A lone tryptophan, the only one in the target sequence, sits on a strand of Peptidase M15A, in a region that also offers charged helical residues and glycine-rich loops. The binder designed against this protein is a nanobody of 124 residues. All structures and outcomes described here are computed rather than measured, so each effect on binding is a prediction.

The target sequence, which may be one domain of the protein, is: MTRLTDHFTLEELTQSETATRRRIDNTPSPAIVENLTRTAQTLEQVRALLCSRPVLVSSGYRSPALNTAVGGAANSAHMTGLAADFICPGFGSPLEICRKIAASNIPFDQLIQEGTWVHIGLAPGGQKARQQVLTANFGVGGTTYTNGIA

The starting nanobody is: EVQLVESGGGVVQPGRSLRLSCAASGFDIDEQIIHWVRQAPGKGLEWIGYIYGRFGTKYNPSLKSLVTISRDDSTNTLYLQMNSLRAEDTAIYYCAKPKPYDPDSGERNELKYWGKGTLVTVSS

Modelled complex:
Amino acid sequence: MTRLTDHFTLEELTQSETATRRRIDNTPSPAIVENLTRTAQTLEQVRALLCSRPVLVSSGYRSPALNTAVGGAANSAHMTGLAADFICPGFGSPLEICRKIAASNIPFDQLIQEGTWVHIGLAPGGQKARQQVLTANFGVGGTTYTNGIA
Amino acid sequence: EVQLVESGGGVVQPGRSLRLSCAASGFDIDEQIIHWVRQAPGKGLEWIGYIYGRFGTKYNPSLKSLVTISRDDSTNTLYLQMNSLRAEDTAIYYCAKPKPYDPDSGERNELKYWGKGTLVTVSS
């Protein structure tokens, strides 16, 4: 177990049932570990904002092979360790979480209310964070995104 | 190759319950969003809901009291439990999976992978 921050480990930011079942190597490079450390530091700020309730990460880093296996987009920020999908049931719904983060000073690049989870992403080093806030909408036409948290 | 196969449809009396299955292959359901959708005769598609691994389910509000989506990772299968069936629940029921999406790309994520459907007929 490698701690990236007080409450987040490398293992939990790289764990995948698909990787285990299909024997896919999801070991990040040192450069990706640096990015995951930034992501973990942002998740610490999120955790504190959410009254220090446990933040449960569903997806962090995805290697190219894992990203393909789970049907991820070809240029997913998860492939560079700059994104995390999470919930915090001890605090509230994904909607409540997103509203809290959006009103905060946490320096995210992208925040998405995904219905049953939250996606947070960071800008690559040297790039300005967009502070983009989106809501995913689900229906027969698939997923659409609208600006703002609803 | 991503494949979804629905089963469990048939003729059922009003007021009864029915459980449909969606067997997935070519991907693992525990880290994926998978939807249930239905189409009644002569009508458009109606979204029922989705399941995303251990993170939960979301339902069409008009159907929420009638349906439950669940999963079995050991058989890579998800289920649609339907209760108190009515004649208007007669439809072809599909499970569907979106294509990969990346909000940064600005693309809309369509439901790309569909099963062939299973027919449920609610009739006396």

Numbering is sequential along each chain and follows no antibody scheme. Every substitution falls in one of the binder's three variable loops, CDR1 to CDR3. The starting design cannot be placed reliably on the target.

Trial 1 changes serine 105 to aspartate in CDR3, which, relative to the starting design, is predicted to disfavor complex formation. The substitution adds negative charge to an already acidic loop, but neither version has a dependable pose from which to read a cause.

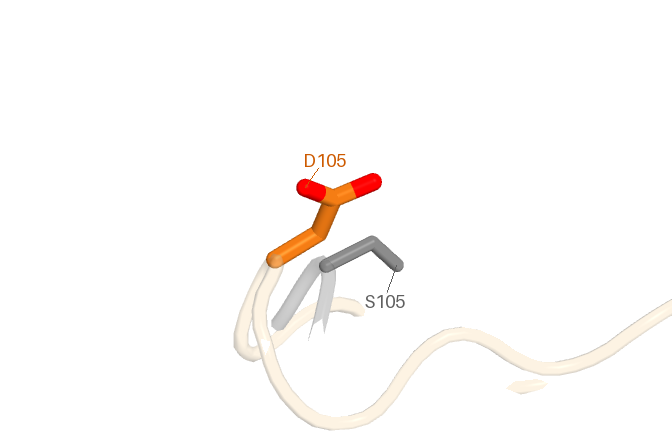
Serine 105 to aspartate, with the old side chain gray and the new one orange; target residues, blue in the close-ups, are too distant to appear here. These views use one predicted model apiece and draw its polar contacts as dashes; a bond that most other predictions lack is treated as absent in the text.

Trial 2 combines phenylalanine 27 to arginine in CDR1 with aspartate 104 to glutamate and arginine 108 to leucine in CDR3. The modelled hold on the target is looser. Placement remains uncertain, and the effects of the three substitutions cannot be separated.

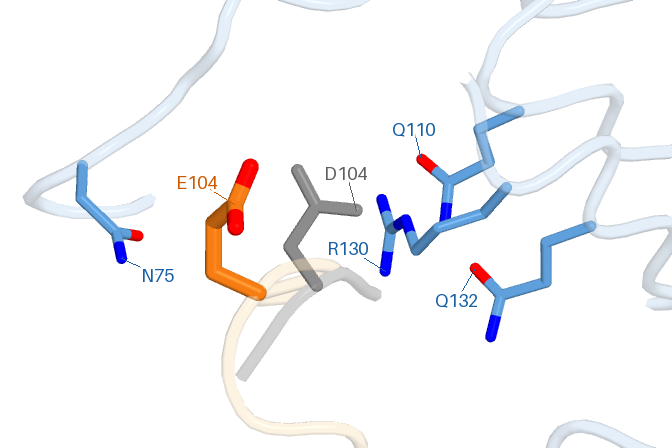
Aspartate 104 to glutamate, with target Asn75, Gln110, Arg130 and Gln132.

In trial 3, changing phenylalanine 27 to tryptophan and glutamate 31 to isoleucine in CDR1, and phenylalanine 55 to lysine in CDR2, decreases predicted affinity. The binder loses an acid and gains a base, with no trustworthy contacts to account for the decline.

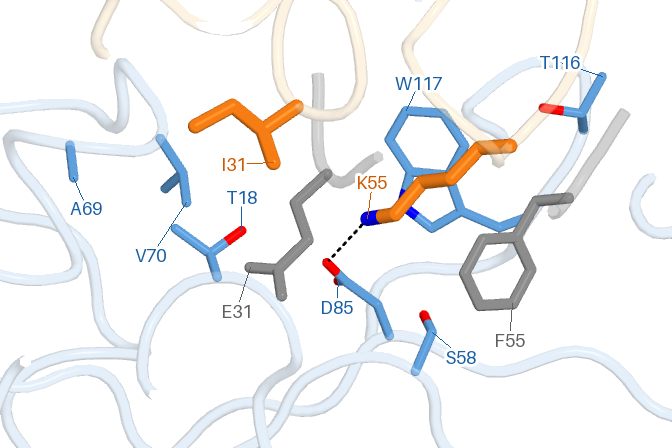
Glutamate 31 to isoleucine and phenylalanine 55 to lysine, with target residues including Thr18, Ser58, Val70 and Trp117.

Under trial 4, serine replaces aspartate 28 in CDR1, and computed binding is impaired. A carboxylate gives way to a small neutral hydroxyl, though the pose is too doubtful to identify a lost partner.

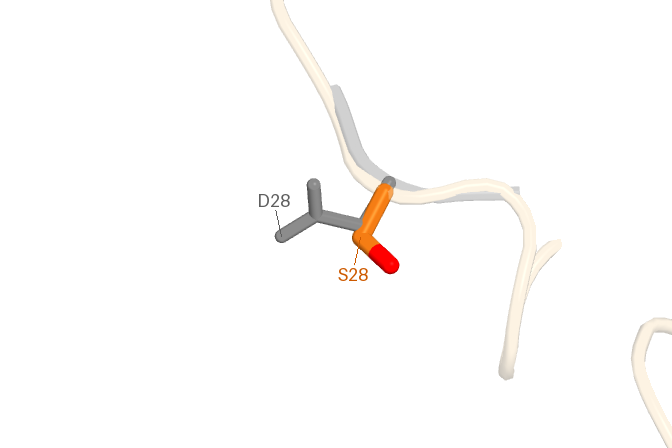
Aspartate 28 to serine, with the old binder laid onto the new pose and no target residue near enough to draw.

Trial 5, glutamate 31 to arginine, seems in the model to disfavor complex formation. This reverses a charge in CDR1, and the binder still finds no settled position.

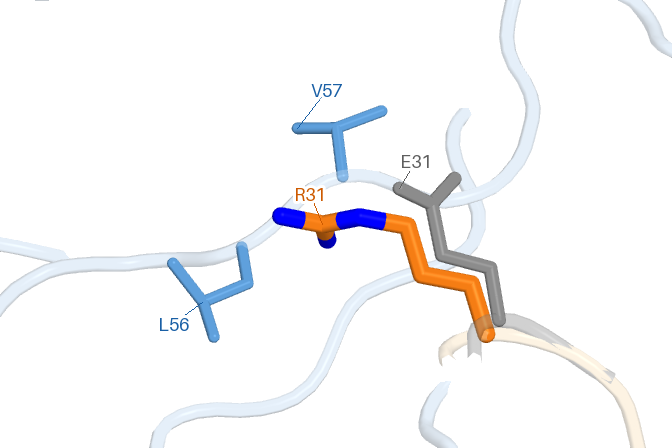
Glutamate 31 to arginine beside target Leu56 and Val57, with the old binder laid onto the new pose.

Trial 6 changes glycine 26 to glutamine and aspartate 30 to glutamate, and the expected grip on the target loosens. One substitution restricts the CDR1 backbone and the other lengthens an acid, but the uncertain structures cannot show whether either matters.

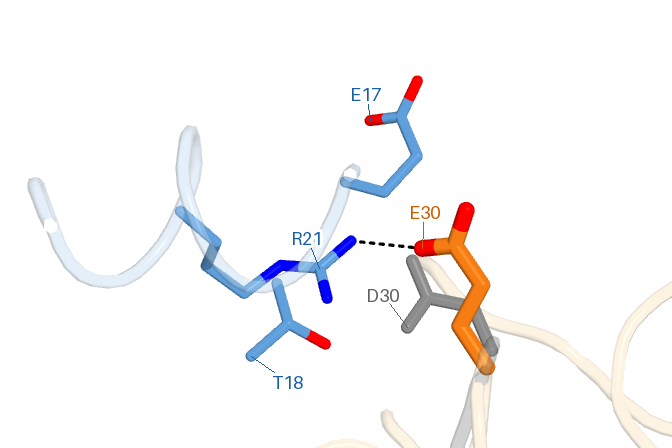
Aspartate 30 to glutamate, with target Glu17, Thr18 and Arg21.

In trial 7, changing phenylalanine 27 to serine, threonine 57 to leucine and proline 100 to glycine, one in each loop, leaves predicted affinity about the same. Even removing an aromatic ring and freeing the CDR3 backbone yields no clear pose. The starting sequence remains the best design so far.

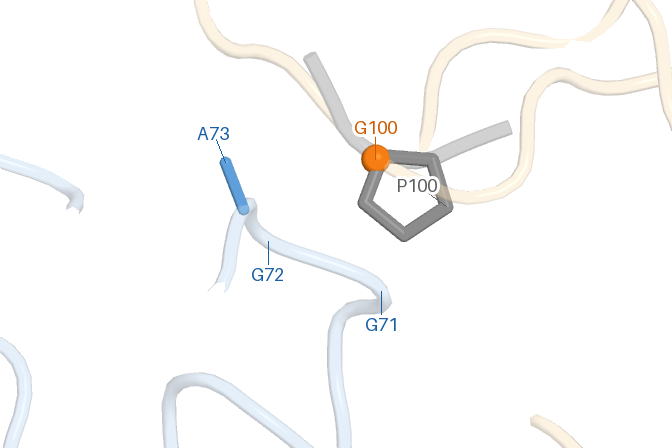
Proline 100 to glycine, with target Gly71, Gly72 and Ala73.

Trial 8 changes threonine 57 to isoleucine in CDR2, and proline 100 to tyrosine and tyrosine 101 to threonine in CDR3. Predicted binding is improved, and a credible pose appears. Binder Tyr100 rests against target Gly72 and Ala73, while binder Thr101 hydrogen-bonds to the backbone of target Val70 and pairs its own backbone with that of Gly71. Binder Ile57 only grazes target Thr116.

Small residues leave a loop's main chain accessible, which plausibly suits both a flat ring and a short polar neighbor. The contacts point toward the CDR3 pair, although no substitution is tested alone. All three are carried forward.

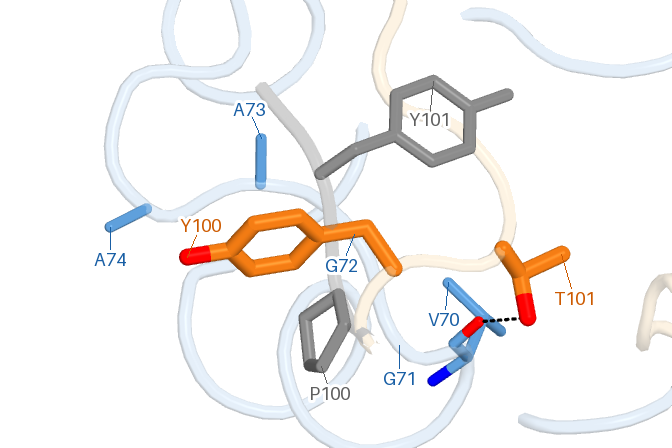
Proline 100 to tyrosine and tyrosine 101 to threonine along target Val70 to Ala74, with the old binder laid onto the new pose.

Relative to the best design so far, trial 9, phenylalanine 55 to asparagine, is predicted to leave complex formation essentially unaffected. The CDR2 phenylalanine lies against target Ser58. Asparagine instead hydrogen-bonds to that serine, meets target Trp117 and bonds through its backbone to target Thr116. Polar contacts may compensate for the missing ring, but without an advantage the substitution is not kept.

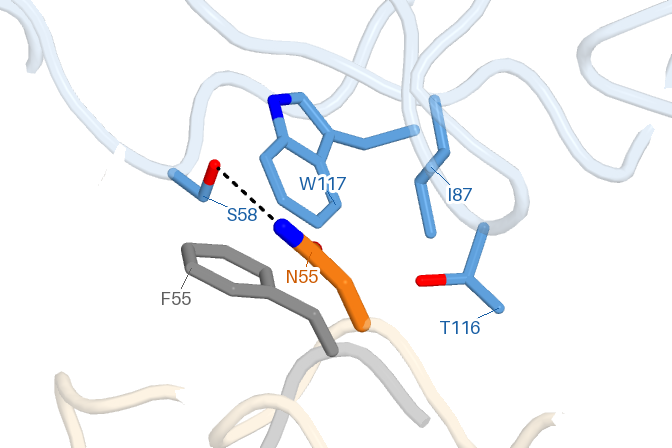
Phenylalanine 55 to asparagine, with target Ser58, Ile87, Thr116 and Trp117.

Trial 10 pairs phenylalanine 55 to tryptophan with arginine 108 to proline. The modelled hold is tighter, and both are retained. Binder Trp55 keeps the contact with target Ser58 and reaches Ile87, a nonpolar partner suited to its larger ring. In CDR3, Arg108 leans on target Thr144, whereas proline merely brushes Thr143 and Thr144.

Elsewhere, binder Ile33 gains packing against target Trp117 and binder Tyr50 bonds to the backbone of target Thr116, while binder Glu31 loses packing against target Thr18. Broader aromatic contact is a reasonable explanation, but a stiffer CDR3 could also contribute.

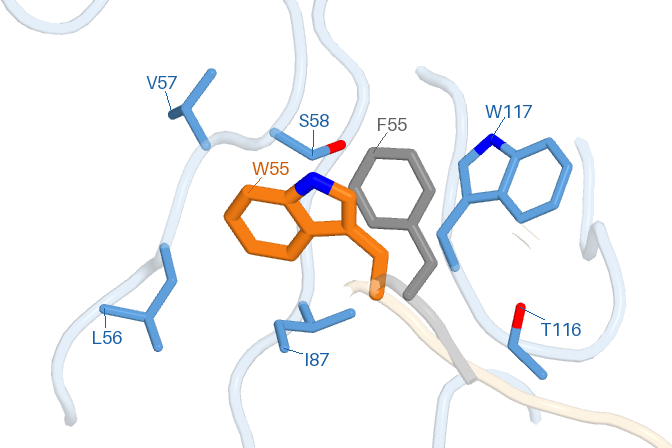
Phenylalanine 55 to tryptophan, with target residues including Val57, Ser58, Ile87 and Trp117.

In trial 11, changing glutamate 31 to glutamine and tryptophan 55 to serine decreases computed affinity. Binder Glu31 hydrogen-bonds to target Ser16 and Thr18 and to the backbone of Glu17 and Thr18, at the start of a helix, where free amide groups typically welcome a carboxylate. Neutral glutamine makes only glancing contacts there, and binder Ser55 has no steady partner.

The bond from binder Tyr50 to the backbone of target Thr116 also disappears, and binder Asp102 approaches the like-charged target Glu114. Either substitution could explain the decline, and neither is kept.

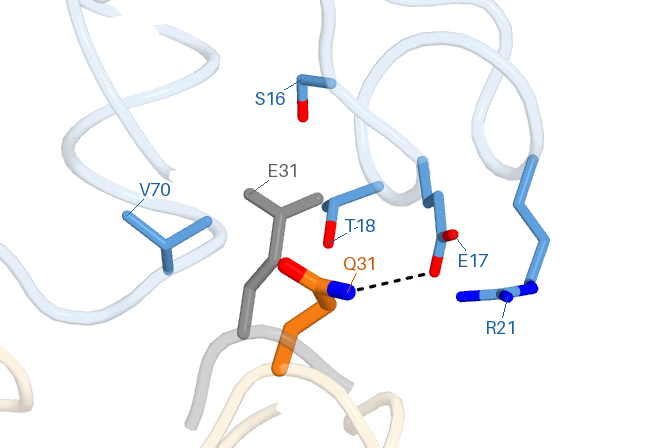
Glutamate 31 to glutamine, with target Ser16, Glu17, Thr18, Arg21 and Val70.

Under trial 12, proline 103 to alanine in CDR3, predicted binding is improved. The local contacts do not explain this, since proline sits against target Tyr145 and alanine only skims that residue and Ala73. The gains lie elsewhere: binder Gln32 bonds to the backbone of target Ala69, and binder Ile33 and Tyr100 gain packing against target Phe138 and Gly72, respectively. Releasing the proline's constraint may let the loops settle more closely. This becomes the best design so far.

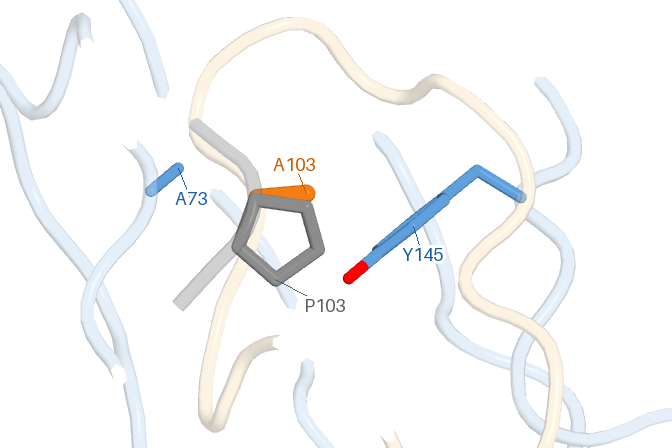
Proline 103 to alanine, with target Ala73 and Tyr145.

Trial 13 changes tyrosine 52 to histidine in CDR2, and aspartate 102 to isoleucine and glutamate 107 to leucine in CDR3, a combination predicted to disfavor complex formation strongly. Histidine preserves the tyrosine's contact with target Trp117, and either residue at binder position 107 lies at the fringe, near target Tyr145. Binder Asp102, however, forms a salt bridge with target Arg62, despite the nearby target Asp85, and isoleucine scarcely reaches either.

Losing that charge pair is the likeliest cause, though it is not isolated. Binder Glu31 and Gln32 also lose packing against target Ser16 and Val70, and binder Tyr50 loses its bond to the backbone of target Thr116. The set is discarded.

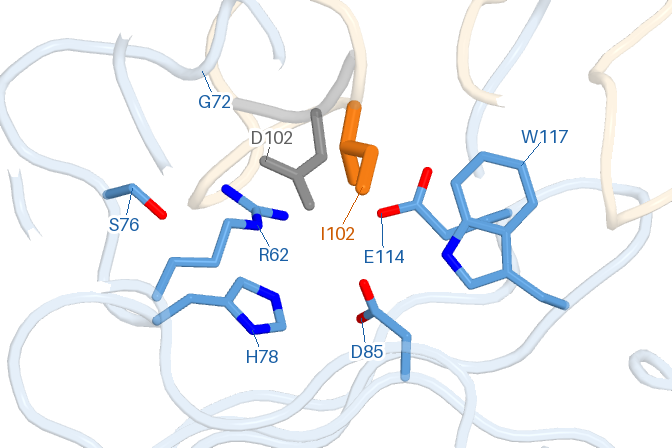
Aspartate 102 to isoleucine, with target residues including Arg62, His78, Asp85 and Trp117.

Trial 14 changes glycine 26 to leucine in CDR1 and leucine 111 to tyrosine in CDR3. The expected hold is neither appreciably tighter nor looser. Binder position 26 stays in marginal contact with target Arg22. Binder Tyr111 extends the leucine's contact with target Gly142 to Val140 and Gly141 and bonds to the backbone of Gly139, but binder Ile33 loses its packing against target Phe138. The gain and loss may cancel, and neither substitution is adopted.

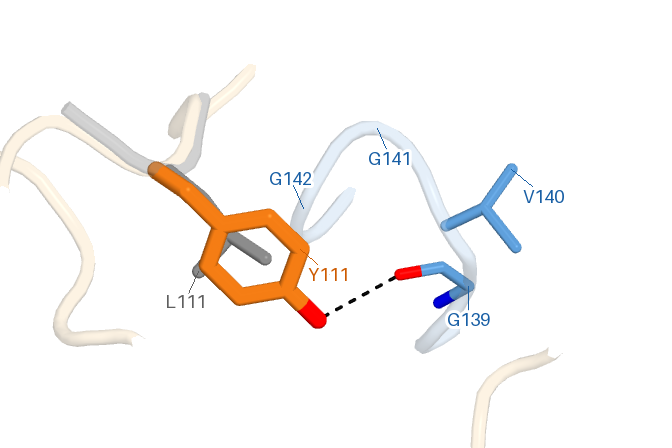
Leucine 111 to tyrosine, with target Gly139, Val140, Gly141 and Gly142.

In trial 15, changing aspartate 104 to asparagine in CDR3 hardly alters predicted affinity. The aspartate hydrogen-bonds to target Ser76 and the backbone of Ala77, whereas asparagine keeps only the bond from its own backbone to target Gln110. The three contacts gained in trial 12 also vanish. The contacts do not explain why these losses cost so little, and aspartate stays.

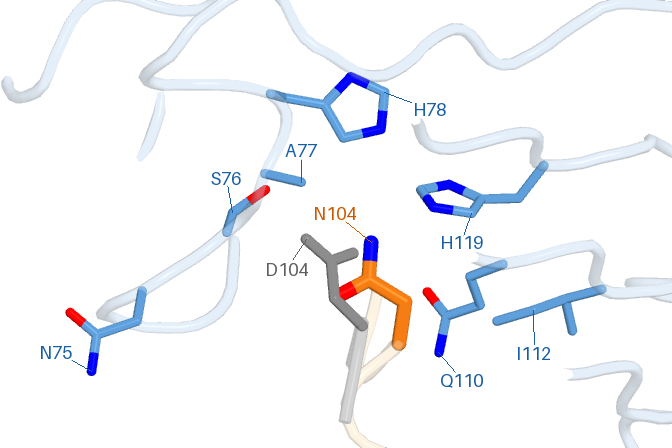
Aspartate 104 to asparagine, with target residues including Ser76, Ala77, His78 and Gln110.

Under trial 16, isoleucine 33 to tyrosine in CDR1, computed binding is impaired. Tyrosine retains the contact with target Phe138, adds one with Trp117 and bonds to the backbone of Glu114. Its neighbors fare worse: binder Glu31 loses packing against target Ser16, and binder Gln32 loses both its bond to target Ala69 and its packing against Val70. The larger side chain may displace CDR1, so that its own gains come at the loop's expense. Isoleucine is retained.

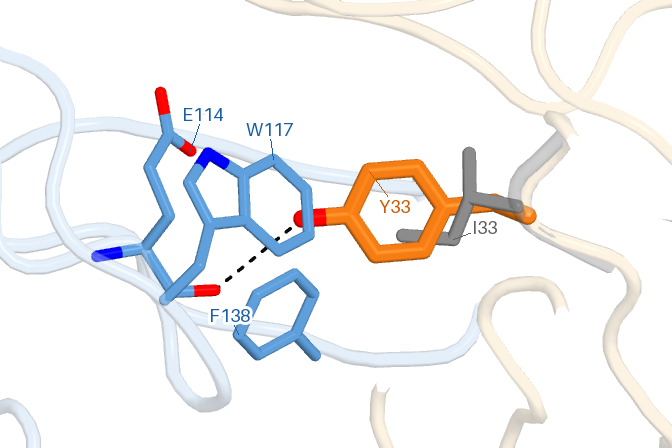
Isoleucine 33 to tyrosine, with target Glu114, Trp117 and Phe138.

The best design overall is that of trial 12, which differs from the start by Trp55, Ile57, Tyr100, Thr101, Ala103 and Pro108. It is predicted to bind far better than the starting nanobody, although its interface is modelled with only moderate confidence.

Its sequence is: EVQLVESGGGVVQPGRSLRLSCAASGFDIDEQIIHWVRQAPGKGLEWIGYIYGRWGIKYNPSLKSLVTISRDDSTNTLYLQMNSLRAEDTAIYYCAKPKYTDADSGEPNELKYWGKGTLVTVSS

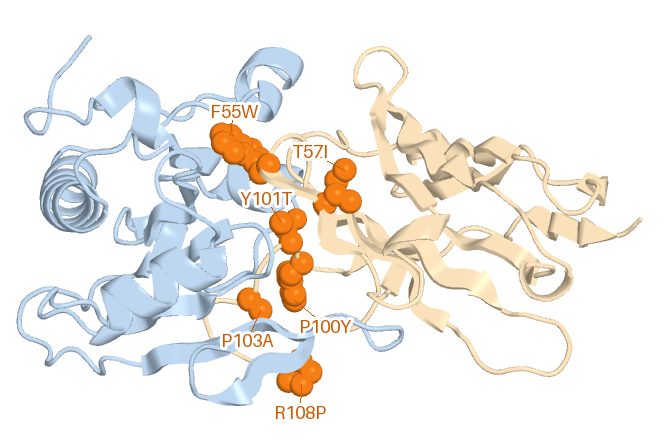
The final complex, with the target pale blue, the binder pale orange and the side chains that differ from the start as orange spheres.

Against this target, the predictions favor precisely placed acids on the binder: Glu31 at the helix start around target Ser16 to Thr18, Asp102 opposite target Arg62, and Asp28 in salt bridges with target Arg21 and Arg22. They also favor an aromatic residue at binder position 100 and a short polar one at 101 along target Val70 to Ala73, and a large ring at binder position 55 over target Ser58 and Ile87. Much of this rests on grouped substitutions, and alanine in place of proline at position 103 is the only gain shown in isolation.

Around these positions, the modelled interface relies on aromatic and aliphatic packing, with binder Tyr52 against target Trp117, and binder Ile33, Tyr50 and framework Trp47 against target Phe138. The predictions argue against removing the acids at binder positions 28, 31 and 102, against a bulky ring at 33 and, less certainly, against serine at 55. Binder positions 104 and 111 appear more tolerant, and additional contacts at one residue seem to offer little when they cost contacts elsewhere.